User: The target is the bacterial hydrogenase assembly protein HypC.

Target sequence: MCQAIPGEVLAITPNSQPLVGRVDFRGMVREICLDCVPDVAIGEFVIVHAGFAISKMDKEEAKKTLELFDILDSAS

Starting nanobody, numbered sequentially: QVQLVESGGGLVQAGGSLRLSCAASRRSLSLRDMAWFRQAPGKEREFVAKIDWVLGTTTYGDSVKGRFTISRDKGKNTVYLQMDSLKPEDTAVYYCAAVYGIATTNGPDEFDYWGQGTQVTVSS

Predicted complex (target, then binder):
């Protein structure tokens, strides 16, 4: 079962339309539309689908998920 | 969980240089911030430097800016602290720290994983 990589919000362009931010996915940084999570802050995690952040993710759950990805990569 | 191991501490004369290393126990592609802290006897743990693992962006404590340089080698899964122009007040145990996420402050509470520390002693 493939688990989505949590995206960490690195920067937000204030007052942009659409609202956009730079989001990191395990080292891959993408510009993501944040209109569906307009209250998101730098350092928070989001779930992304088709270039849109669709929800915020609990920070501790996201950290645990990222550690799991690192563990799995080391077990290859 | 990830384990962090510091090395490179020792005794050095004032004005000298020393390079610390911090190796993570496994590939840690998802780590965001890694940092060095130090603690002298009877003092609180002091922020020294941090580096964004992915972007390479660095931040330094005021007391070390211009003298210390933090860097990383992704291939070796290791962070370094180059310490130049050392002073007796730099004497402390130096700790490596890491977190899966942005450390929004330079406080130790932002970091989830810690090494055991390595002693640096600067003689006058």
């Amino acid at each position: 079962m493939c688990q989505a990589i949590p995206g960490e919000v690195l920067a937000i362009t204030p007052n942009s339309q659409p609202l956009v931010g730079r989001v990191d996915f395990r080292g891959m940084v993408r510009e993501i539309c944040l209109d569906c999570v307009p209250d998101v802050a730098i350092g928070e995690f989001v779930i992304v689908h088709a270039g849109f952040a669709i929800s915020k993710m609990d920070k501790e759950e996201a950290k645990k998920t990222l550690e799991l990805f690192d563990i799995l990569d080391s077990a290859s | 969980q990830v384990q962090l191991v510091e090395s490179g501490g020792g005794l050095v004369q004032a004005g000298g240089s020393l390079r610390l290393s911090c190796a993570a126990s496994r590939r840690s592609l998802s780590l965001r911030d890694m940092a060095w802290f130090r603690q002298a006897p009877g003092k609180e743990r002091e922020f020294v430097a941090k580096i964004d693992w992915v972007l390479g962006t660095t931040t330094y404590g005021d007391s070390v800016k211009g003298r210390f340089t933090i860097s990383r080698d992704k291939g070796k899964n290791t962070v370094y602290l180059q310490m130049d122009s050392l002073k007796p007040e730099d004497t402390a145990v130096y700790y490596c720290a890491a977190v899966y996420g942005i450390a929004t402050t330079n406080g130790p509470d932002e970091f989830d994983y810690w090494g055991q520390g390595t002693q640096v002693t600067v003689s006058s």

Expert: All structures and binding outcomes here are predictions, with no measurements behind them.

User: The first step makes Ser30Gly in the binder's CDR1, and Ile102Gly and Thr104Tyr in CDR3. Ser30 hydrogen-bonds to the target's Arg26, Leu66 and Asp70, Ile102 packs against its Glu8, Leu10 and Gly43, and Thr104 has no steady partner. Is predicted binding stronger or weaker?

Expert: Stronger, so this becomes the baseline. Gly30 and Gly102 keep only backbone hydrogen bonds, to Asp70 and Glu8. Tyr104 hydrogen-bonds to Glu8 and covers Gly43, while the binder's Arg32 loses its salt bridge to the target's Asp24. The tyrosine may replace the isoleucine's packing, but no mutation is tested alone.

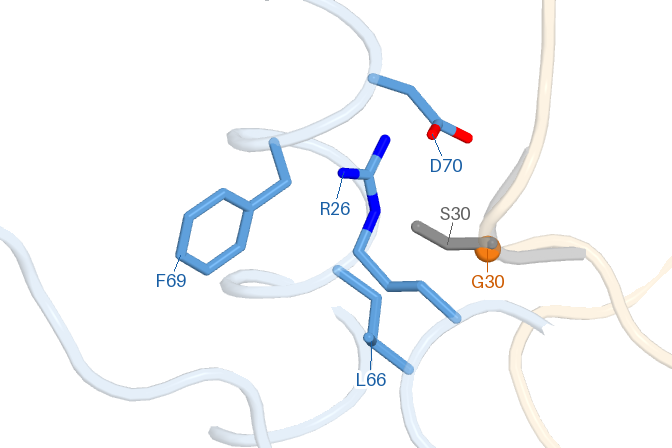
Ser30Gly near the target's Arg26, Leu66 and Asp70, with the old side chain gray, the new orange and target residues blue. Throughout, dashed lines are the polar contacts of just the one model drawn; the text goes by what most predictions agree on, which may be fewer bonds.

User: Next come Leu29Glu, Gly102Asn and Tyr104Val. Leu29 rests on the target's Arg26 and bonds to Asp70 through its backbone, while the other two hold Glu8. Does predicted binding go down?

Expert: Yes, sharply, and no reliable pose emerges. Valine cannot supply the tyrosine's hydrogen bond, and Glu29 may be repelled by Asp70. The baseline stays.

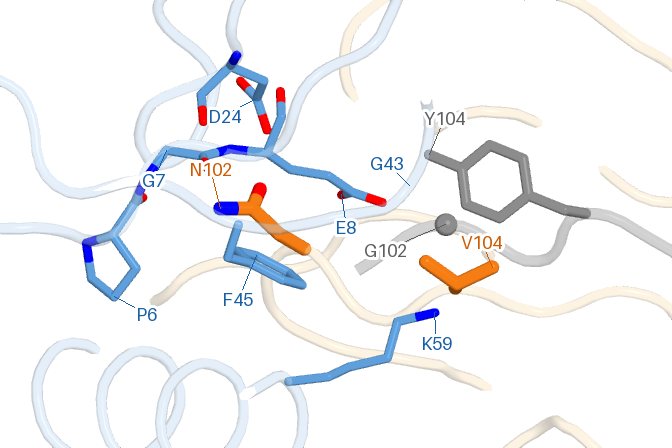
Tyr104Val and Gly102Asn overlaid on the earlier pose, near the target's Glu8, Gly43 and Phe45.

User: The binder's Arg26, in CDR1, forms a salt bridge with the target's Glu67 and touches Ser74. Gly30 has its backbone bond to Asp70. What happens to predicted affinity with Arg26Leu and Gly30Tyr?

Expert: It rises, and both are carried forward. Leu26 lies against Asp70 and Ile71 on the target's helix. Tyr30 keeps the backbone bond and packs against the target's Arg26 and Asp70. Together, these larger nonpolar contacts plausibly outweigh an exposed salt bridge.

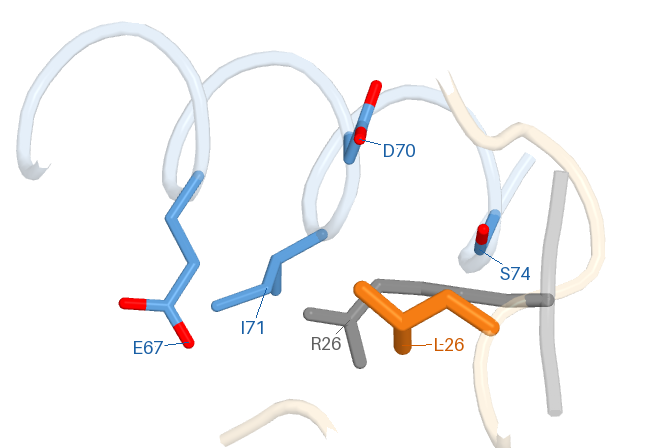
Arg26Leu beside the target's Glu67, Asp70, Ile71 and Ser74.

User: The binder's Arg27 makes a backbone bond to the target's Ser74, and Leu31 grazes Asp70. Tyr100, in CDR3, lies across Lys63, Leu66, Glu67 and Asp70, hydrogen-bonding to the last. How do the predictions rank Arg27Val, Leu31Thr and Tyr100Glu together?

Expert: Far below the baseline, with no dependable placement. Tyr100Glu is the likeliest cause, since it trades a well-packed ring for a negative charge beside two acidic residues, though the others may contribute.

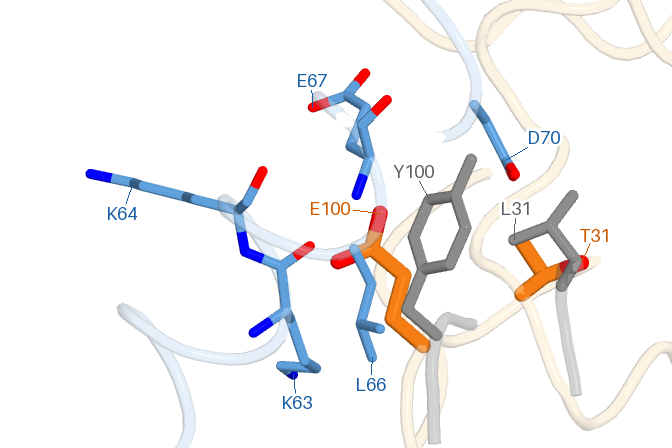
Tyr100Glu and Leu31Thr overlaid on the earlier pose, near the target's Lys63, Leu66, Glu67 and Asp70.

User: In CDR1, Leu29 now only brushes the target's Asp70, Tyr30 packs against its Arg26 and Asp70, and Arg32 forms a salt bridge with Glu8. How do Leu29Lys, Tyr30His and Arg32His affect the computed favourability of binding?

Expert: It drops steeply, and the pose becomes uncertain. Histidine is shorter than arginine and mostly neutral, so it probably cannot maintain the salt bridge. It also offers less packing surface than tyrosine.

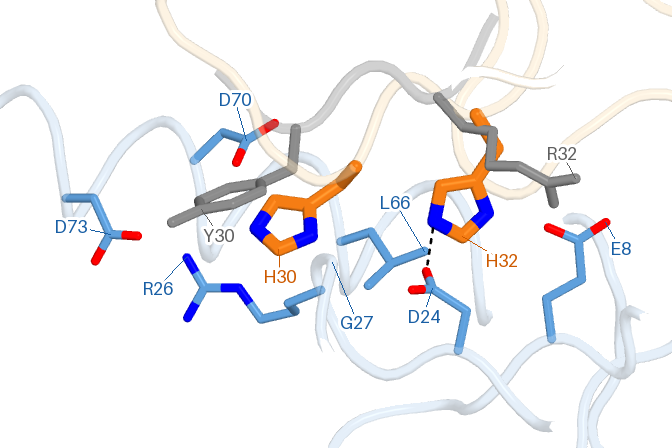
Tyr30His and Arg32His with the target's Glu8, Asp24, Arg26 and Asp70.

User: Asp112, in CDR3, pairs with the target's Lys63 and sits near the like-charged Glu60. Is Asp112Glu alone a predicted improvement?

Expert: No, it is a large regression, without a trustworthy pose. The charge is unchanged, so length appears to matter. An extra methylene could misalign the salt bridge or bring the carboxylate nearer Glu60.

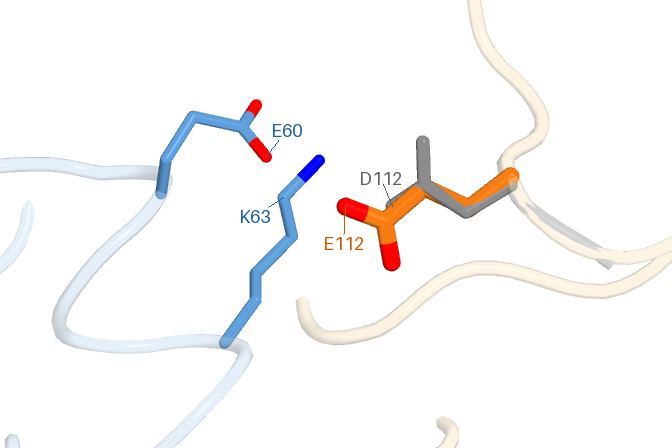
Asp112Glu overlaid on the earlier pose, beside the target's Glu60 and Lys63.

User: Now take Tyr30Asp, Val54Asn and Tyr100Trp. Both tyrosines contact the target's Asp70, and Val54, in CDR2, rests against Asp24. Is this variant expected to bind more strongly or more weakly?

Expert: Far more weakly, and it finds no convincing position. Asp30 would put like charges together, Asn54 gives up a nonpolar side chain, and tryptophan lacks the tyrosine hydroxyl. Any of these could be responsible.

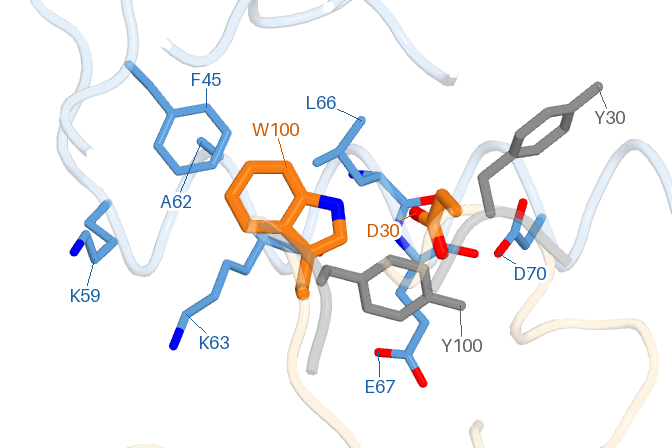
Tyr100Trp and Tyr30Asp overlaid on the earlier pose, near the target's Lys63, Leu66, Glu67 and Asp70.

User: Leu29 just grazes the target's Asp70, and Pro108, in CDR3, has no steady contact. Does predicted binding fall with Leu29Ile and Pro108Ala?

Expert: Yes, by a lot. Ile29 lightly touches the target's Arg26 and Asp70, and Ala108 stays clear. The binder's Tyr30 even gains a hydrogen bond to that arginine and packing against Leu66 and Phe69. These contacts do not explain the loss, which might come from altered loop shape.

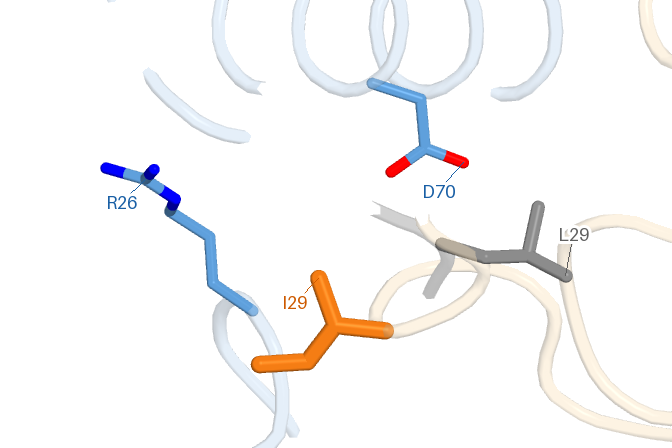
Leu29Ile beside the target's Arg26 and Asp70.

User: What happens to predicted affinity with Leu29Lys and Arg32Leu, which replace that light touch on the target's Asp70 and the salt bridge to Glu8?

Expert: It falls heavily, leaving no credible pose. Leucine cannot pair with Glu8, but Leu29Lys also accompanied the previous Arg32 mutation, so their effects remain entangled.

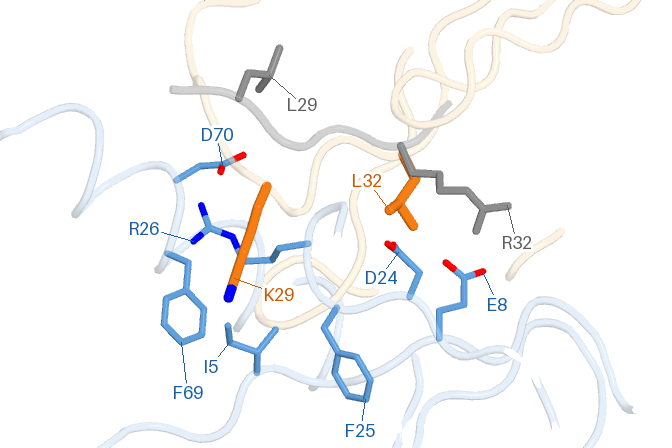
Arg32Leu and Leu29Lys overlaid on the earlier pose, near the target's Glu8, Asp24, Arg26 and Asp70.

User: Consider Leu29His, Tyr30His and Tyr104Lys. Leu29 and Tyr30 sit by the target's Asp70, while Tyr104 holds Glu8 and covers Gly43. Where does this variant rank in the predictions?

Expert: Far below the baseline. His29 makes a backbone bond to Asp70, and His30 hydrogen-bonds to the target's Arg26 and Asp70 and packs against Leu66. Lys104, however, only skims Lys59. Losing the tyrosine's contacts may cost more than the histidines add.

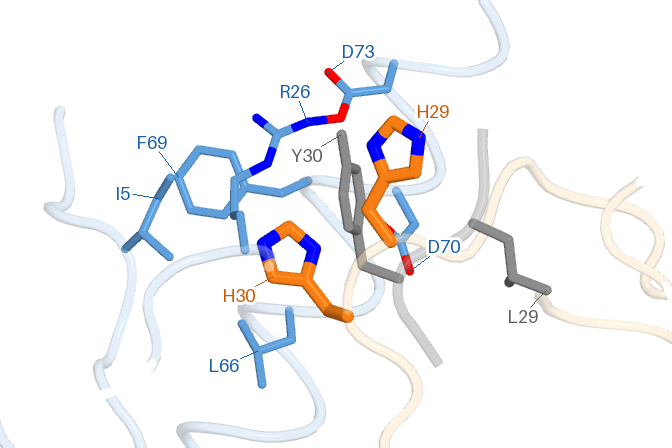
Tyr30His and Leu29His near the target's Arg26, Leu66 and Asp70.

User: The binder's Arg27 bonds to the target's Ser74, Arg32 pairs with Glu8, and Leu55, in CDR2, brushes Leu10. How does computed favourability respond to Arg27Thr, Arg32His and Leu55Tyr?

Expert: It goes down substantially. Thr27 hydrogen-bonds to Asp70 and Tyr55 to the target's Arg22, but His32 hardly reaches Glu8, Leu10 or Asp24, and the binder's Leu26 loses Ile71. The salt bridge is gone, this time with Leu29 intact, and shedding two positive charges probably suits this acidic surface poorly.

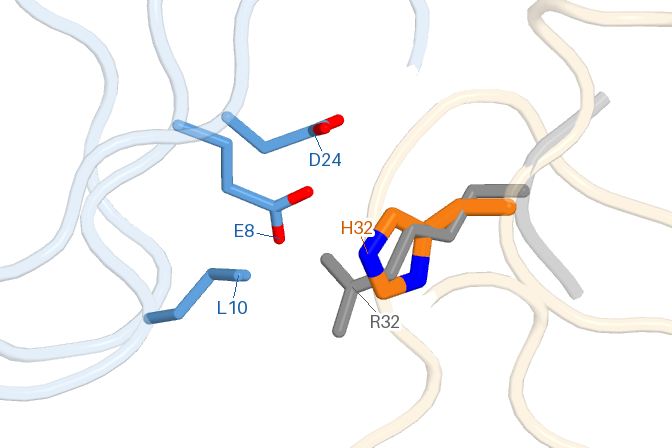
Arg32His beside the target's Glu8, Leu10 and Asp24.

User: Asp33, in CDR1, makes no steady contact with the target. Does Asp33Ser improve predicted binding?

Expert: Yes, and it joins the baseline. Ser33 makes no steady contact either, so the effect is presumably indirect. Removing a negative charge may ease longer-range repulsion from the target or help the loop settle.

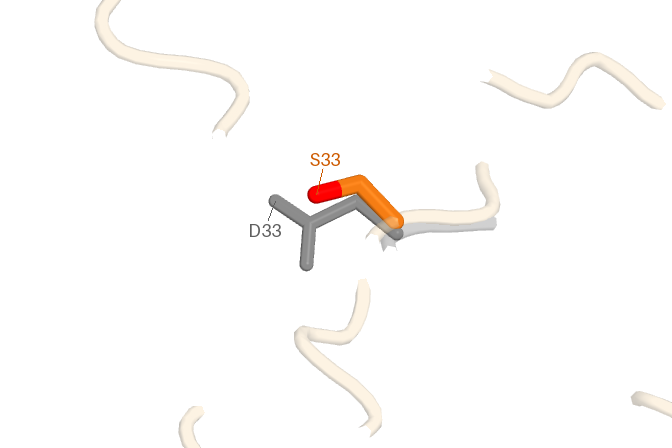
Asp33Ser, with no target residue close enough to be drawn.

User: Next are Met34Asn in CDR1, and Val99Ser and Pro108Ala in CDR3. Val99 grazes the target's Lys63, and the others have no steady partners. Is predicted binding stronger or weaker?

Expert: Stronger, and all three are kept. Their own contacts are unchanged, but the binder's Val2 gains a backbone bond to the target's Glu67, and its Ser28 settles against Ser74, suggesting a subtle repositioning. Pro108Ala is tolerated here, which casts suspicion on Leu29Ile in their earlier pairing.

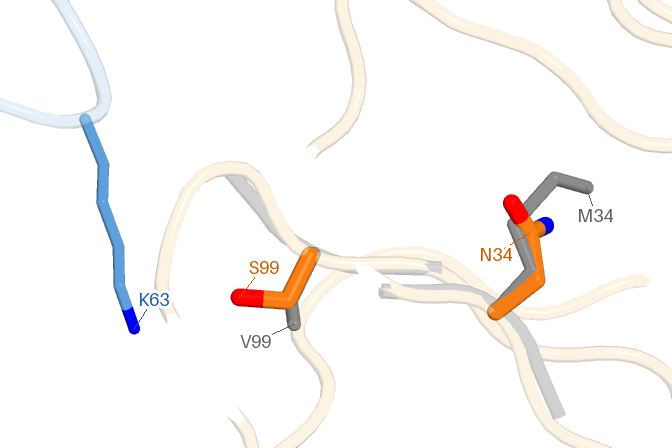
Val99Ser and Met34Asn, with the target's Lys63.

User: Leu31 now has no steady contact, Arg32 still pairs with the target's Glu8, and Tyr100 still spans the helix. Do Leu31Lys, Arg32Trp and Tyr100Thr lower predicted binding?

Expert: Yes, greatly, and the pose is unreliable. Two likely anchors go at once: tryptophan has no charge to offer Glu8, and threonine is too small to stretch from Lys63 to Asp70.

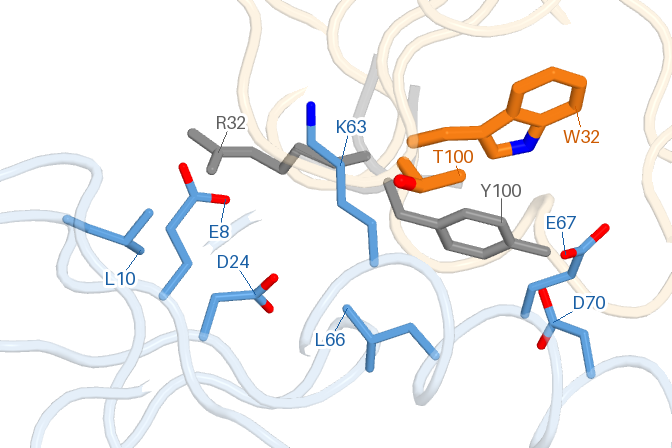
Tyr100Thr and Arg32Trp overlaid on the earlier pose, near the target's Glu8, Lys63, Leu66 and Asp70.

User: The binder's Arg27 now packs against the target's Ser74 and hydrogen-bonds to the backbone of Ser74 and Ser76. Gly101, in CDR3, lightly touches Glu8, Phe45 and Lys63. What do Arg27Leu and Gly101Tyr do to predicted affinity?

Expert: It falls a long way. Leu27 retains only its backbone bond to Ser74. Tyr101 packs against Phe45 and Lys59, but Tyr100 loses Lys63, and the binder's Leu26 and Ser28 lose Ser74. The ring may wedge the binder out of position, while leucine cannot reproduce arginine's bonds to the end of the helix.

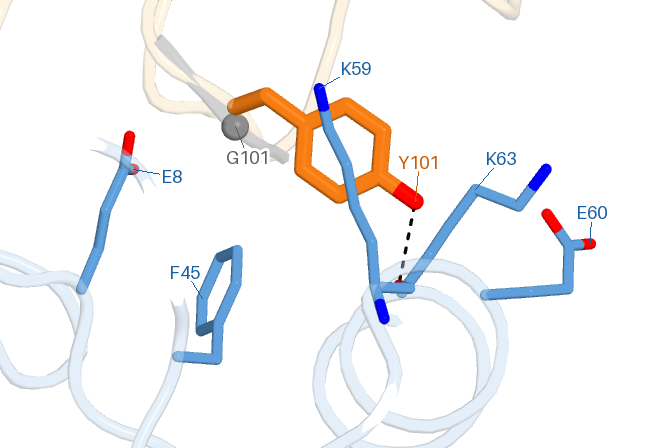
Gly101Tyr among the target's Glu8, Phe45, Lys59 and Lys63.

User: The binder's Leu26 rests on the target's Asp70, Ile71 and Ser74, and Gly102 makes a backbone bond to Glu8. How are Leu26Gln and Gly102Lys predicted to rank?

Expert: Far below the baseline, with no well-defined pose. Glutamine is probably a poorer partner for Ile71, and a long lysine may fit badly alongside Tyr104. Neither effect is isolated.

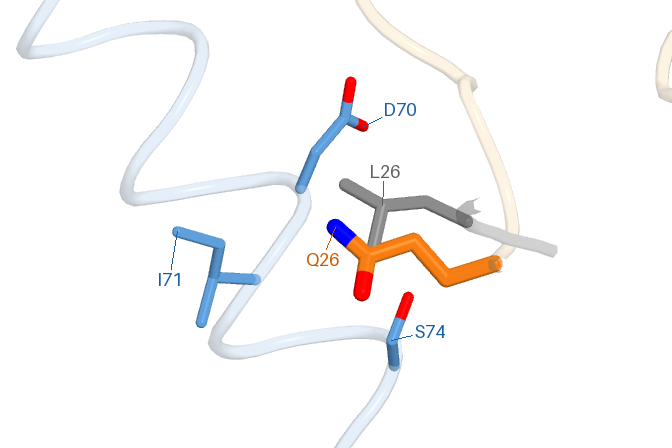
Leu26Gln beside the target's Asp70, Ile71 and Ser74.

User: Which design is best overall, and what does this target want?

Expert: The best combines Arg26Leu, Ser30Tyr, Asp33Ser, Met34Asn, Val99Ser, Ile102Gly, Thr104Tyr and Pro108Ala. It has a confidently modelled interface and is predicted to bind far better than the start.

Final sequence: QVQLVESGGGLVQAGGSLRLSCAASLRSLYLRSNAWFRQAPGKEREFVAKIDWVLGTTTYGDSVKGRFTISRDKGKNTVYLQMDSLKPEDTAVYYCAASYGGAYTNGADEFDYWGQGTQVTVSS

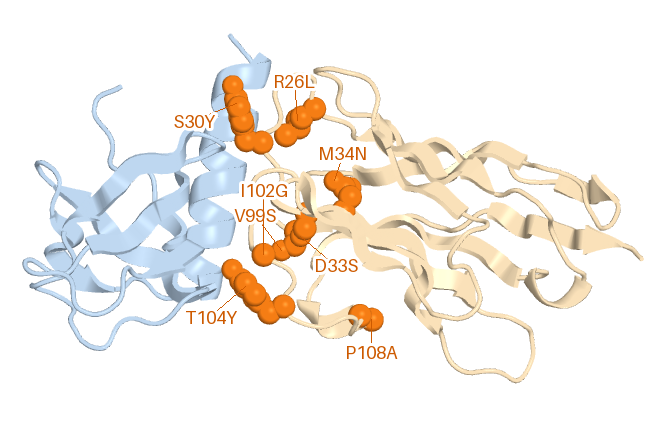
The final complex, with the target pale blue, the binder pale orange and side chains that differ from the start as orange spheres.

The predictions favor gripping two regions of the target. Along the helix from Lys63 to Ser74, the binder offers tyrosines at 100 and 30 to pack around Asp70, a nonpolar leucine at 26 for Ile71, and arginine at 27 to bond to the helix end. A short acidic side chain at 112 pairs with Lys63, and Tyr113 hydrogen-bonds to Glu67. At the target's Glu8, the predictions favor a long positive side chain at 32, glycine at 102 for its backbone bond, and tyrosine at 104, which also covers Gly43.

They also favor neutral serine over aspartate at 33, and keeping Leu29 and Gly101. They argue against lengthening Asp112, placing acids near the target's Asp70, and trading the arginines or tyrosines for new contacts elsewhere. Only the preferences at 33 and 112 rest on single mutations, so the rest are less certain.